# Fitting a minibinder to a PhoU domain-containing protein

How can a binder cover a greasy surface while accommodating the charges around it? This site, on a PhoU domain-containing protein from a Candidatus Bathyarchaeota archaeon, is largely helical and mixes hydrocarbon side chains with arginines and acids. Burying hydrocarbon is generally favorable, whereas burying a charge costs energy unless a partner replaces the lost water.

Target sequence: MTEELRKVLSEIQTSLCSVTVSMRRCIDNGLETNIDNMDHLGQSLIVLADRFRNQLKELKHTVLTITLIEAGVSIRGRVSKMKRRGVLSEDIVFFDEVYSFIKLIEDSIASGEYYKELVKIYRGKLSEDLHTRI

Starting binder, 71 residues: GMSLEELEKEKARLEKEINSLLDKIAKLLYIIYADPDAKEAKRKVKKLRKKVNKGFDKLEKVEEEIAKLKQ

Structure prediction before any mutation:
């Protein structure tokens, strides 16, 4: 792994750790009072993806960019729905799944085989389920 | 069958194609983020995602063939 890639992945991992901690709090403390906080977490993933998009493209790691954007889009789409119809119990399940998706990305970066693991995450059932819900 | 050199070239071609398709998906996802009702963008993402997955299927097969030749 190149030093450039290692630095990018380290910065992304640090940001994802902050996102997953905050997202767990939003879910556990009640979605109804944390809708805007949840949306802001989705925004932070989009900003993170945009910040590193060109570097990841040059490093042949566009799959990481996609997984970050998919998570952010999924959050924004569900937030929009909850604002229109109110929060339902199925929304808690949805955000648990988004949390798990982001956590898998974070954990894959920490592993020694992260590119193959990222591809598995992108192609996996969880990503497919999130994609069909957006 | 394909030689090792031919397989490595095909691997590189598939990697470039997949990366290009993923970049197109990224641009469409930004549109969907800005407008969750962007139905055309969502349809295009679904179509491109199928192409990406077919690309990964082909890449996996090429990598298996390369591994066999390197035994």
């Amino acid at each position: 792994m190149t030093e450039e890639l290692r630095k990018v992945l380290s910065e992304i991992q640090t940001s994802l750790c902050s996102v997953t901690v905050s997202m767990r709090r939003c879910i556990d403390n009640g979605l109804e009072t944390n809708i805007d906080n949840m949306d802001h977490l989705g925004q932070s993933l989009i900003v993170l993806a945009d910040r590193f998009r060109n570097q990841l493209k040059e490093l042949k790691h566009t799959v990481l960019t996609i997984t970050l954007i998919e998570a952010g889009v999924s959050i924004r789409g569900r937030v929009s729905k909850m604002k229109r119809r109110g929060v339902l119990s199925e929304d808690i399940v949805f955000f648990d799944e988004v949390y798990s998706f982001i956590k898998l990305i974070e954990d894959s970066i920490a592993s020694g085989e992260y590119y193959k693991e990222l591809v598995k995450i992108y192609r996996g059932k969880l990503s497919e389920d999130l994609h069909t819900r957006i | 069958g394909m030689s090792l050199e031919e397989l490595e070239k095909e691997k590189a071609r598939l990697e470039k194609e997949i990366n290009s398709l993923l970049d197109k998906i990224a641009k469409l996802l930004y549109i969907i983020y800005a407008d969750p009702d962007a139905k055309e963008a969502k349809r295009k993402v679904k179509k491109l995602r199928k192409k990406v997955n077919k690309g990964f299927d082909k890449l996996e097969k090429v990598e298996e063939e390369i591994a066999k030749l390197k035994q």

All structures and binding outcomes here come from computation, not measurement.

Initially, the binder's helix 1 lays L22, I25, L29, Y30 and Y33 along a strip that includes target I46, I66, I69 and V73. Helix 2 brings R49 to target E70 and E128, and F56 to target V119, Y122 and R123. Each variant alters the binder and is compared with the incumbent, the best design so far.

## K61A

With K61A, the binder is predicted to hold the target about as firmly. Neither lysine nor alanine makes a lasting target contact from this helix 2 position, so the lost charge apparently matters little. The starting design remains the incumbent.

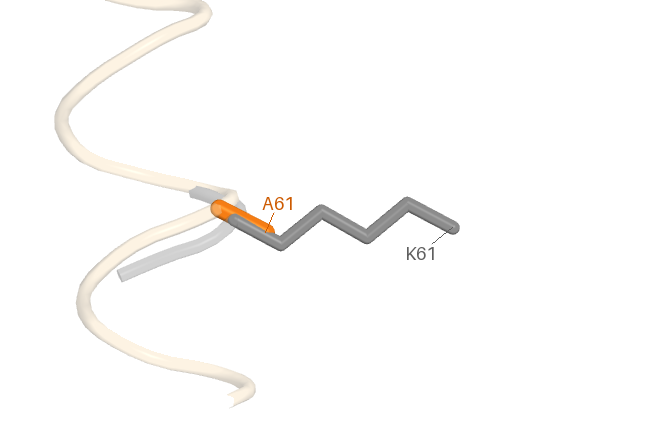
K61A, with no target residue near enough to draw; close-ups show the old side chain in gray, the new in orange and target residues in blue. In every panel, a dashed line is a polar contact in that particular model; the text follows the consensus of the predictions, so the two can differ.

## L22A/F56D

When L22A/F56D is applied, predicted binding weakens sharply, and the pair is dropped. Alanine keeps target T62 and I66 but no longer reaches V63 or Y122. Aspartate keeps only R123 of the phenylalanine's target partners. Both helices give up hydrophobic cover, so either substitution could be responsible.

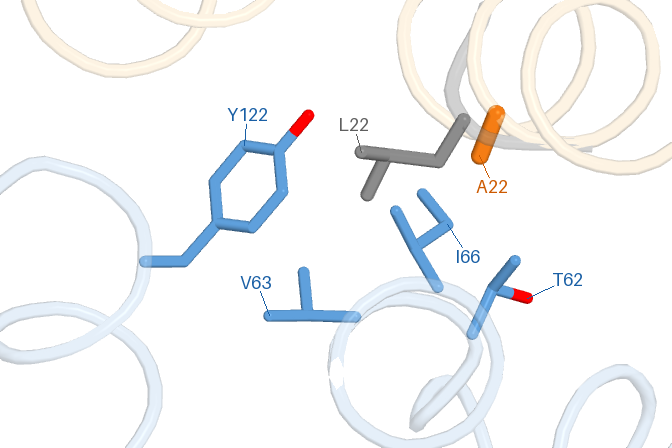
L22A beside target T62, V63, I66 and Y122.

## K46F

When K46F is modeled, the complex is essentially unaffected, and the incumbent stays. Lysine and phenylalanine both merely graze target H131 from helix 2, which probably leaves the ring little to bury.

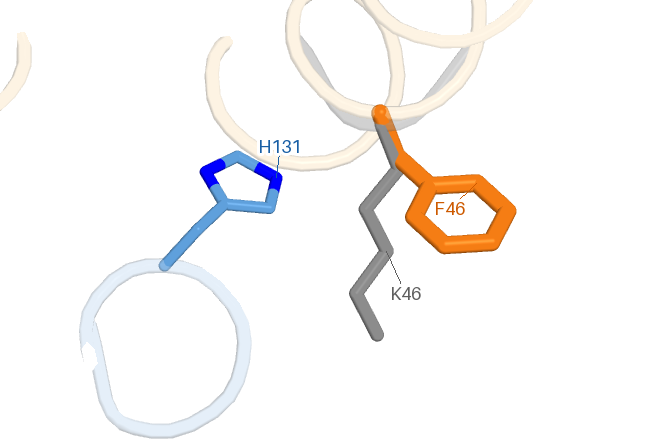
K46F beside target H131.

## N19W/Y33I

With N19W/Y33I, the binder is expected to hold the target far less firmly, so neither substitution is kept. Tryptophan preserves a hydrogen bond to target T62 and adds contacts with L59 and the K57 backbone. Farther along helix 1, isoleucine retains target I46 and V73 but loses G72 and R76, including the hydrogen bond to R76. Losing tyrosine's reach is a plausible cause, though the tryptophan may also contribute.

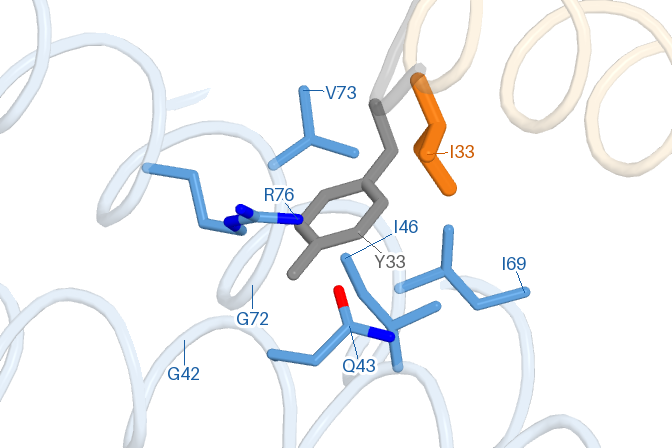
Y33I amid target I46, G72, V73 and R76.

## I32L/D57E

When I32L/D57E is applied, predicted binding is little changed, and the incumbent stands. Leucine only brushes target V73, against which isoleucine rests. Glutamate forfeits the salt bridge to target R123, and binder N53 also loses its hydrogen bonds there. These polar links appear dispensable here, or else are offset by a new contact between binder P36 and target G77.

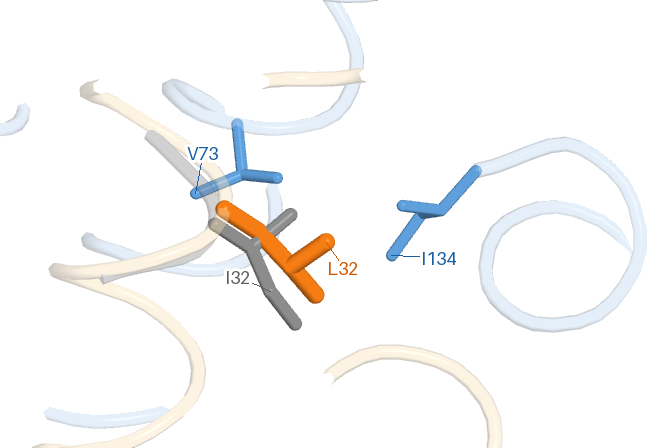
I32L beside target V73 and I134.

## K46H

When K46H is modeled, the complex is about as stable, and lysine is retained. Histidine also scarcely meets target H131, again suggesting a peripheral position.

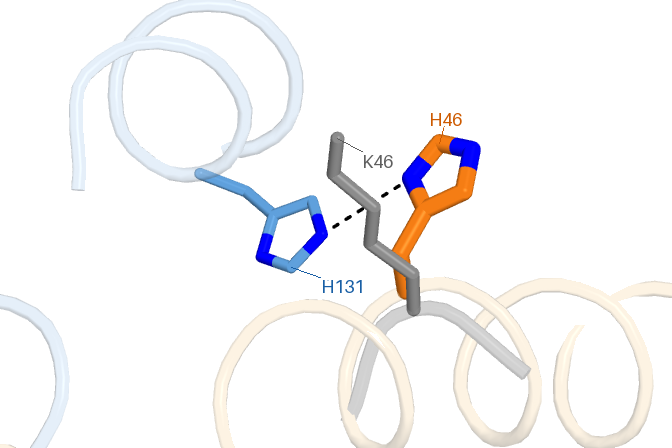
K46H beside target H131.

## D23N

With D23N, the binder is predicted to hold the target more firmly, and this variant becomes the incumbent. The helix 1 aspartate forms salt bridges with target R53 and K57, whereas neutral asparagine only skims T62. Meanwhile, binder E15, I18 and N19 settle against target L59. Exposed salt bridges often contribute little, and giving these up may let the helix seat better.

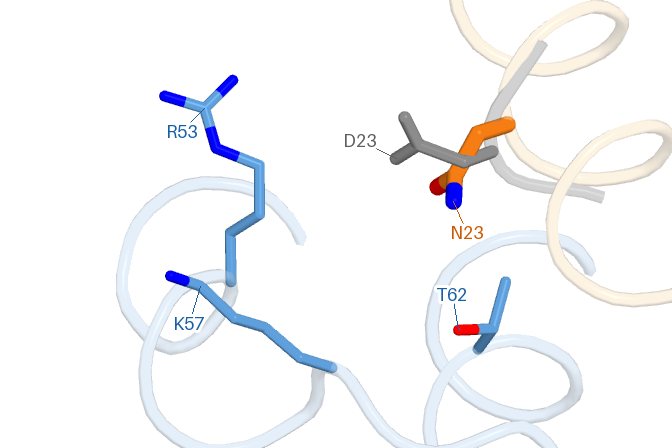
D23N near target R53, K57 and T62.

## I25Q

When I25Q is applied, predicted binding stays about level, so the substitution is not adopted. Glutamine keeps isoleucine's contact with target I66 and adds a hydrogen bond to Y122. That bond may simply repay the cost of taking the amide out of water.

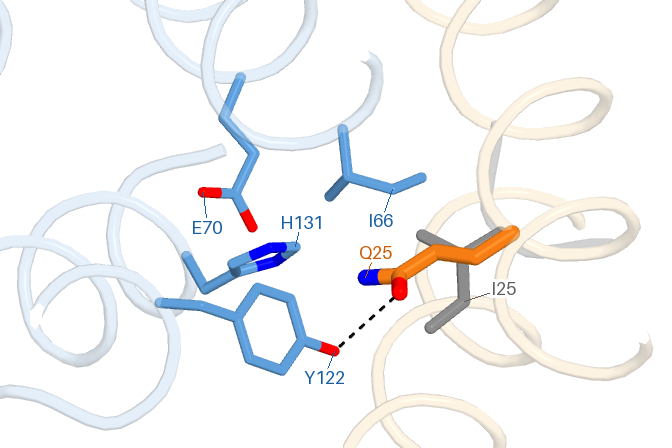
I25Q near target I66, E70, Y122 and H131.

## E15Y/R49E

When E15Y/R49E is modeled, the complex is strongly destabilized, and the pair is discarded. Position 15 trades target L59 for Y115. At 49, arginine's hydrogen bonds to target S127 and the Y122 backbone vanish, and glutamate puts a negative charge near target E70. Repulsion is a likely contributor, although the pairing prevents a firm assignment.

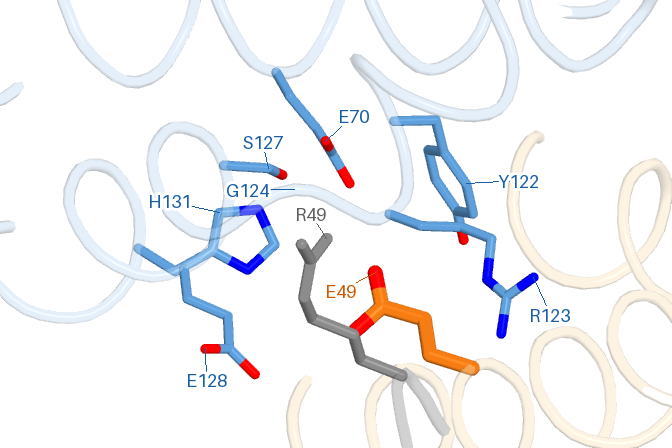
R49E among target E70, Y122, S127, E128 and H131.

## L22Y/L29F

With L22Y/L29F, the binder's predicted hold is much weaker, and both leucines stay. Tyrosine keeps the old partners and adds target L59, while phenylalanine meets the same target I66, I69, E70 and V73. These contacts do not explain the decline. The rings may crowd helix 1, since binder Y33 also loses target G72.

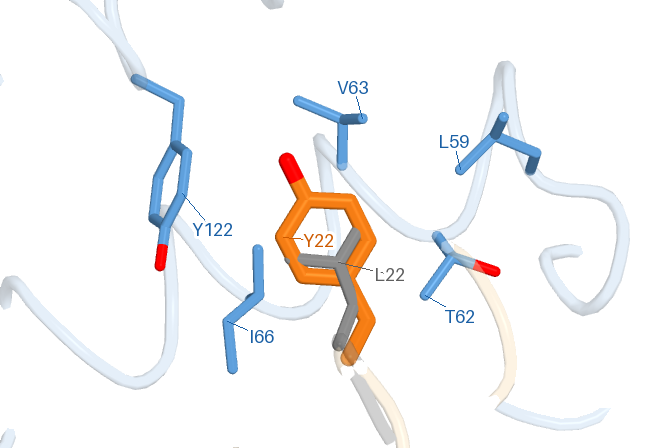
L22Y against target L59, T62, V63, I66 and Y122.

## R49K

When R49K is applied, binding should persist about unchanged, and arginine is retained. Lysine preserves the hydrogen bonds to target S127 and the Y122 backbone and forms salt bridges with E70 and E128. Either long, positive side chain seems to suit this acidic patch.

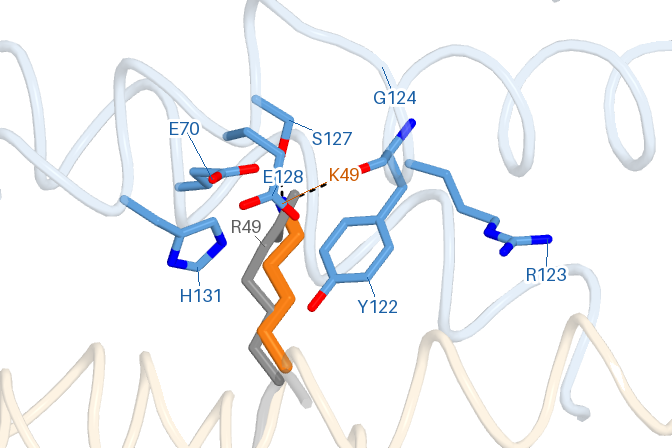
R49K among target E70, Y122, S127, E128 and H131.

## K42H

When K42H is modeled, stability hardly shifts, and the incumbent stands. Histidine still leans on target I134 from helix 2 but lacks lysine's hydrogen bond to its backbone. That bond, at the end of the target chain, is probably worth little.

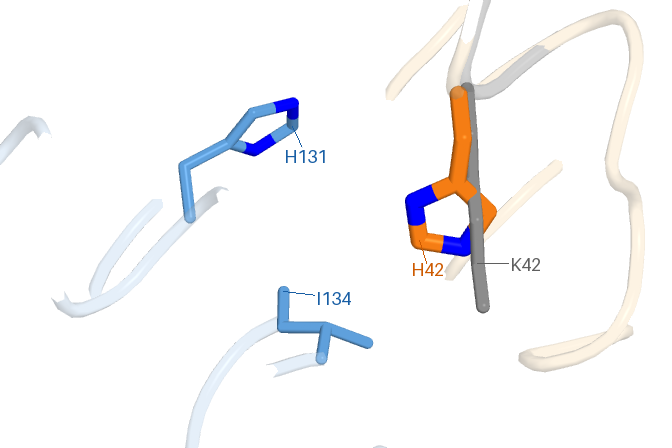
K42H near target H131 and I134.

## N19H/F56Y

With N19H/F56Y, the binder is predicted to hold the target less firmly, and the pair is set aside. Histidine touches target K60, abandoning asparagine's contacts with K57, L59 and T62, and binder E15 and I18 also leave L59. Tyrosine keeps phenylalanine's target partners, V119 and R123. The visible losses point toward position 19, but the added hydroxyl could also carry a cost.

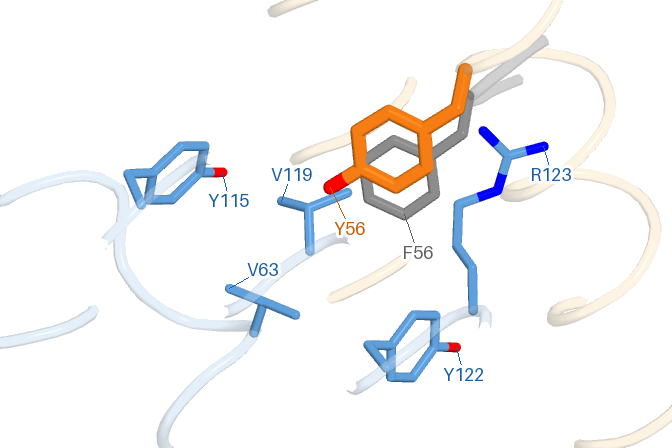
F56Y near target V119, Y122 and R123.

## L22Y/A26F

When L22Y/A26F is applied, predicted binding falls steeply, and the incumbent stays. Phenylalanine reaches target R53, T62, T65, I66 and I69, where alanine has only glancing contact. However, tyrosine loses target Y122, and binder N19 loses its hydrogen bonds. Large rings on successive turns may overfill the interface, so more contact need not mean a better fit.

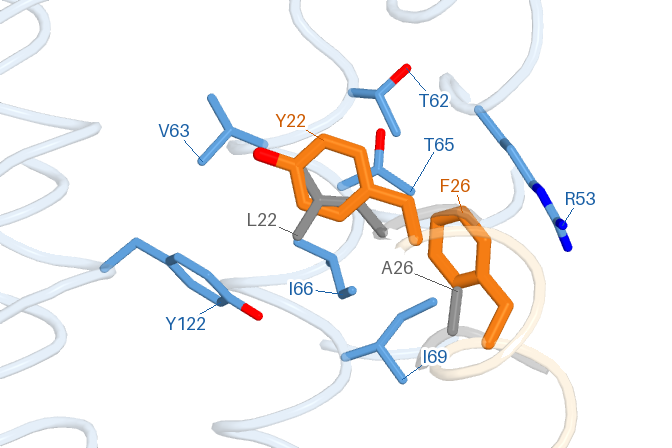
L22Y and A26F facing target T62, T65, I66 and I69.

## L22I/D37M

When L22I/D37M is modeled, the complex is about equally stable, and neither substitution is carried forward. Isoleucine keeps target T62 and I66 while releasing V63 and Y122. Loop position 37 remains at the fringe of target R84. An aliphatic side chain of leucine's size appears sufficient at 22.

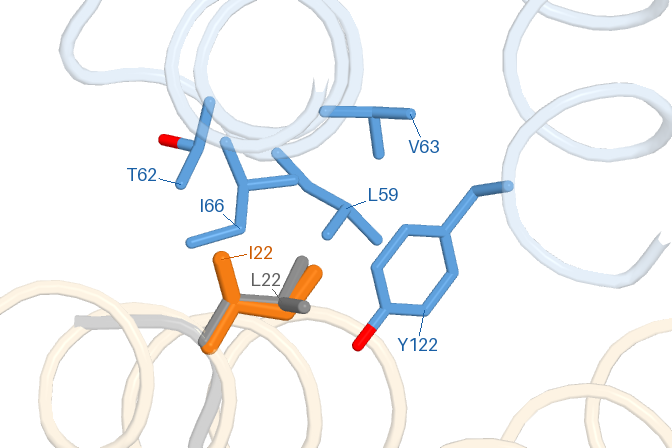
L22I near target T62, V63, I66 and Y122.

## I25T/A26I

With I25T/A26I, the binder is predicted to grip more firmly, and this variant becomes the incumbent. The smaller threonine still contacts target I66, while isoleucine at 26 nestles against T65, I66 and I69, largely beyond alanine's reach. Filling this space with hydrocarbon is a reasonable explanation, though neither substitution is tested alone.

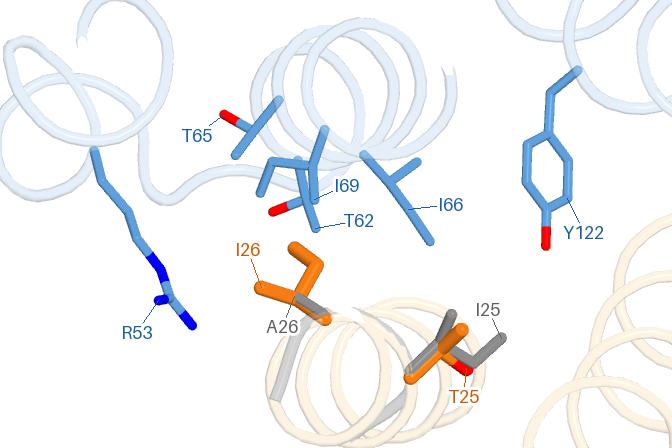
I25T and A26I facing target T65, I66 and I69.

## F56N

When F56N is applied, predicted binding weakens greatly, so phenylalanine stays. The ring lies against target V119 and R123, which the short, polar asparagine hardly reaches. On helix 1, binder E15 and I18 also lose target L59. This lone substitution suggests that the ring helps seat the whole binder.

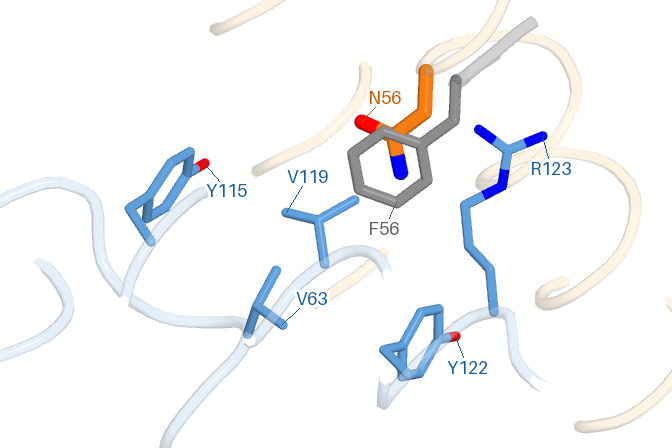
F56N near target V119, Y122 and R123.

## Y33M/R49M

When Y33M/R49M is modeled, the complex is severely destabilized, and the pair is dropped. Methionine at 33 keeps target I46 and V73 but loses G72 and the hydrogen bonds to R76. Methionine at 49 touches target Y122 and H131 but cannot replace arginine's hydrogen bonds or its salt bridge with E70. Hydrocarbon contact alone seems inadequate at one or both positions.

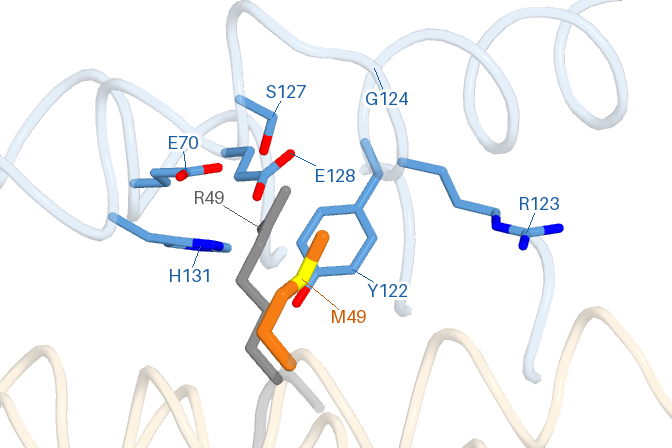
R49M among target E70, Y122, S127 and H131.

## I32T/L59F

With I32T/L59F, the binder is expected to hold the target less firmly, and the incumbent stands. Threonine gives up isoleucine's close fit against target V73 and I134, and binder Y33 loses a hydrogen bond to target R76. Binder position 59 only grazes target Y115 with either side chain, making the smaller, more polar residue at 32 the likelier cause.

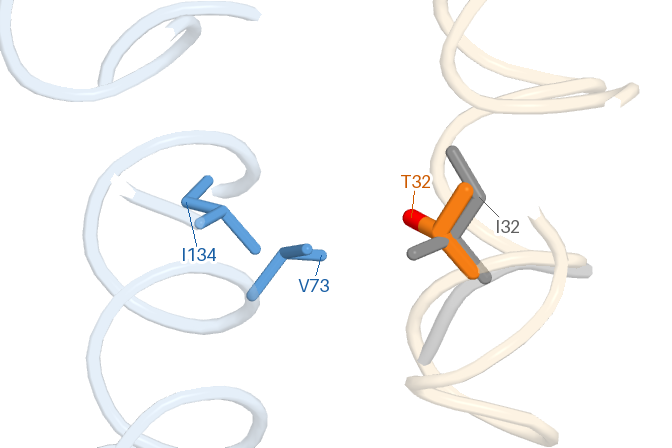
I32T beside target V73 and I134.

## The resulting design

The best design carries D23N/I25T/A26I. It is predicted to bind far better than the start, with a confidently modeled interface.

Final binder: GMSLEELEKEKARLEKEINSLLNKTIKLLYIIYADPDAKEAKRKVKKLRKKVNKGFDKLEKVEEEIAKLKQ

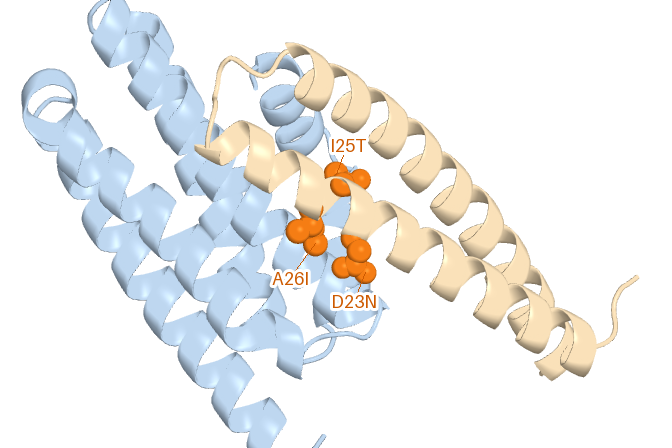
The final complex, with the target in pale blue, the binder in pale orange and side chains that differ from the start as orange spheres.

## What this target wants

The predictions favor medium-sized aliphatic side chains along the binder's helix 1: leucine or isoleucine at 22 and 32, leucine at 29, and isoleucine at 26 alongside threonine at 25. These cover the target strip from T62 through I66 and I69 to V73. Neutral asparagine is preferred to aspartate at binder 23, and the best design retains N19 near target L59 and T62, and Y30 against target I46.

The models also favor binder F56 against target V119 and R123, arginine or lysine at 49 facing target E70, and Y33 reaching target R76. Binder positions 37, 42, 46 and 61 tolerate the substitutions tried.

The clearest thing to avoid is a small polar residue at binder 56. Paired substitutions also argue, less directly, against rings at 22, 26 or 29, alanine at 22, threonine at 32, aliphatic replacements for Y33, and an acidic or neutral residue at 49.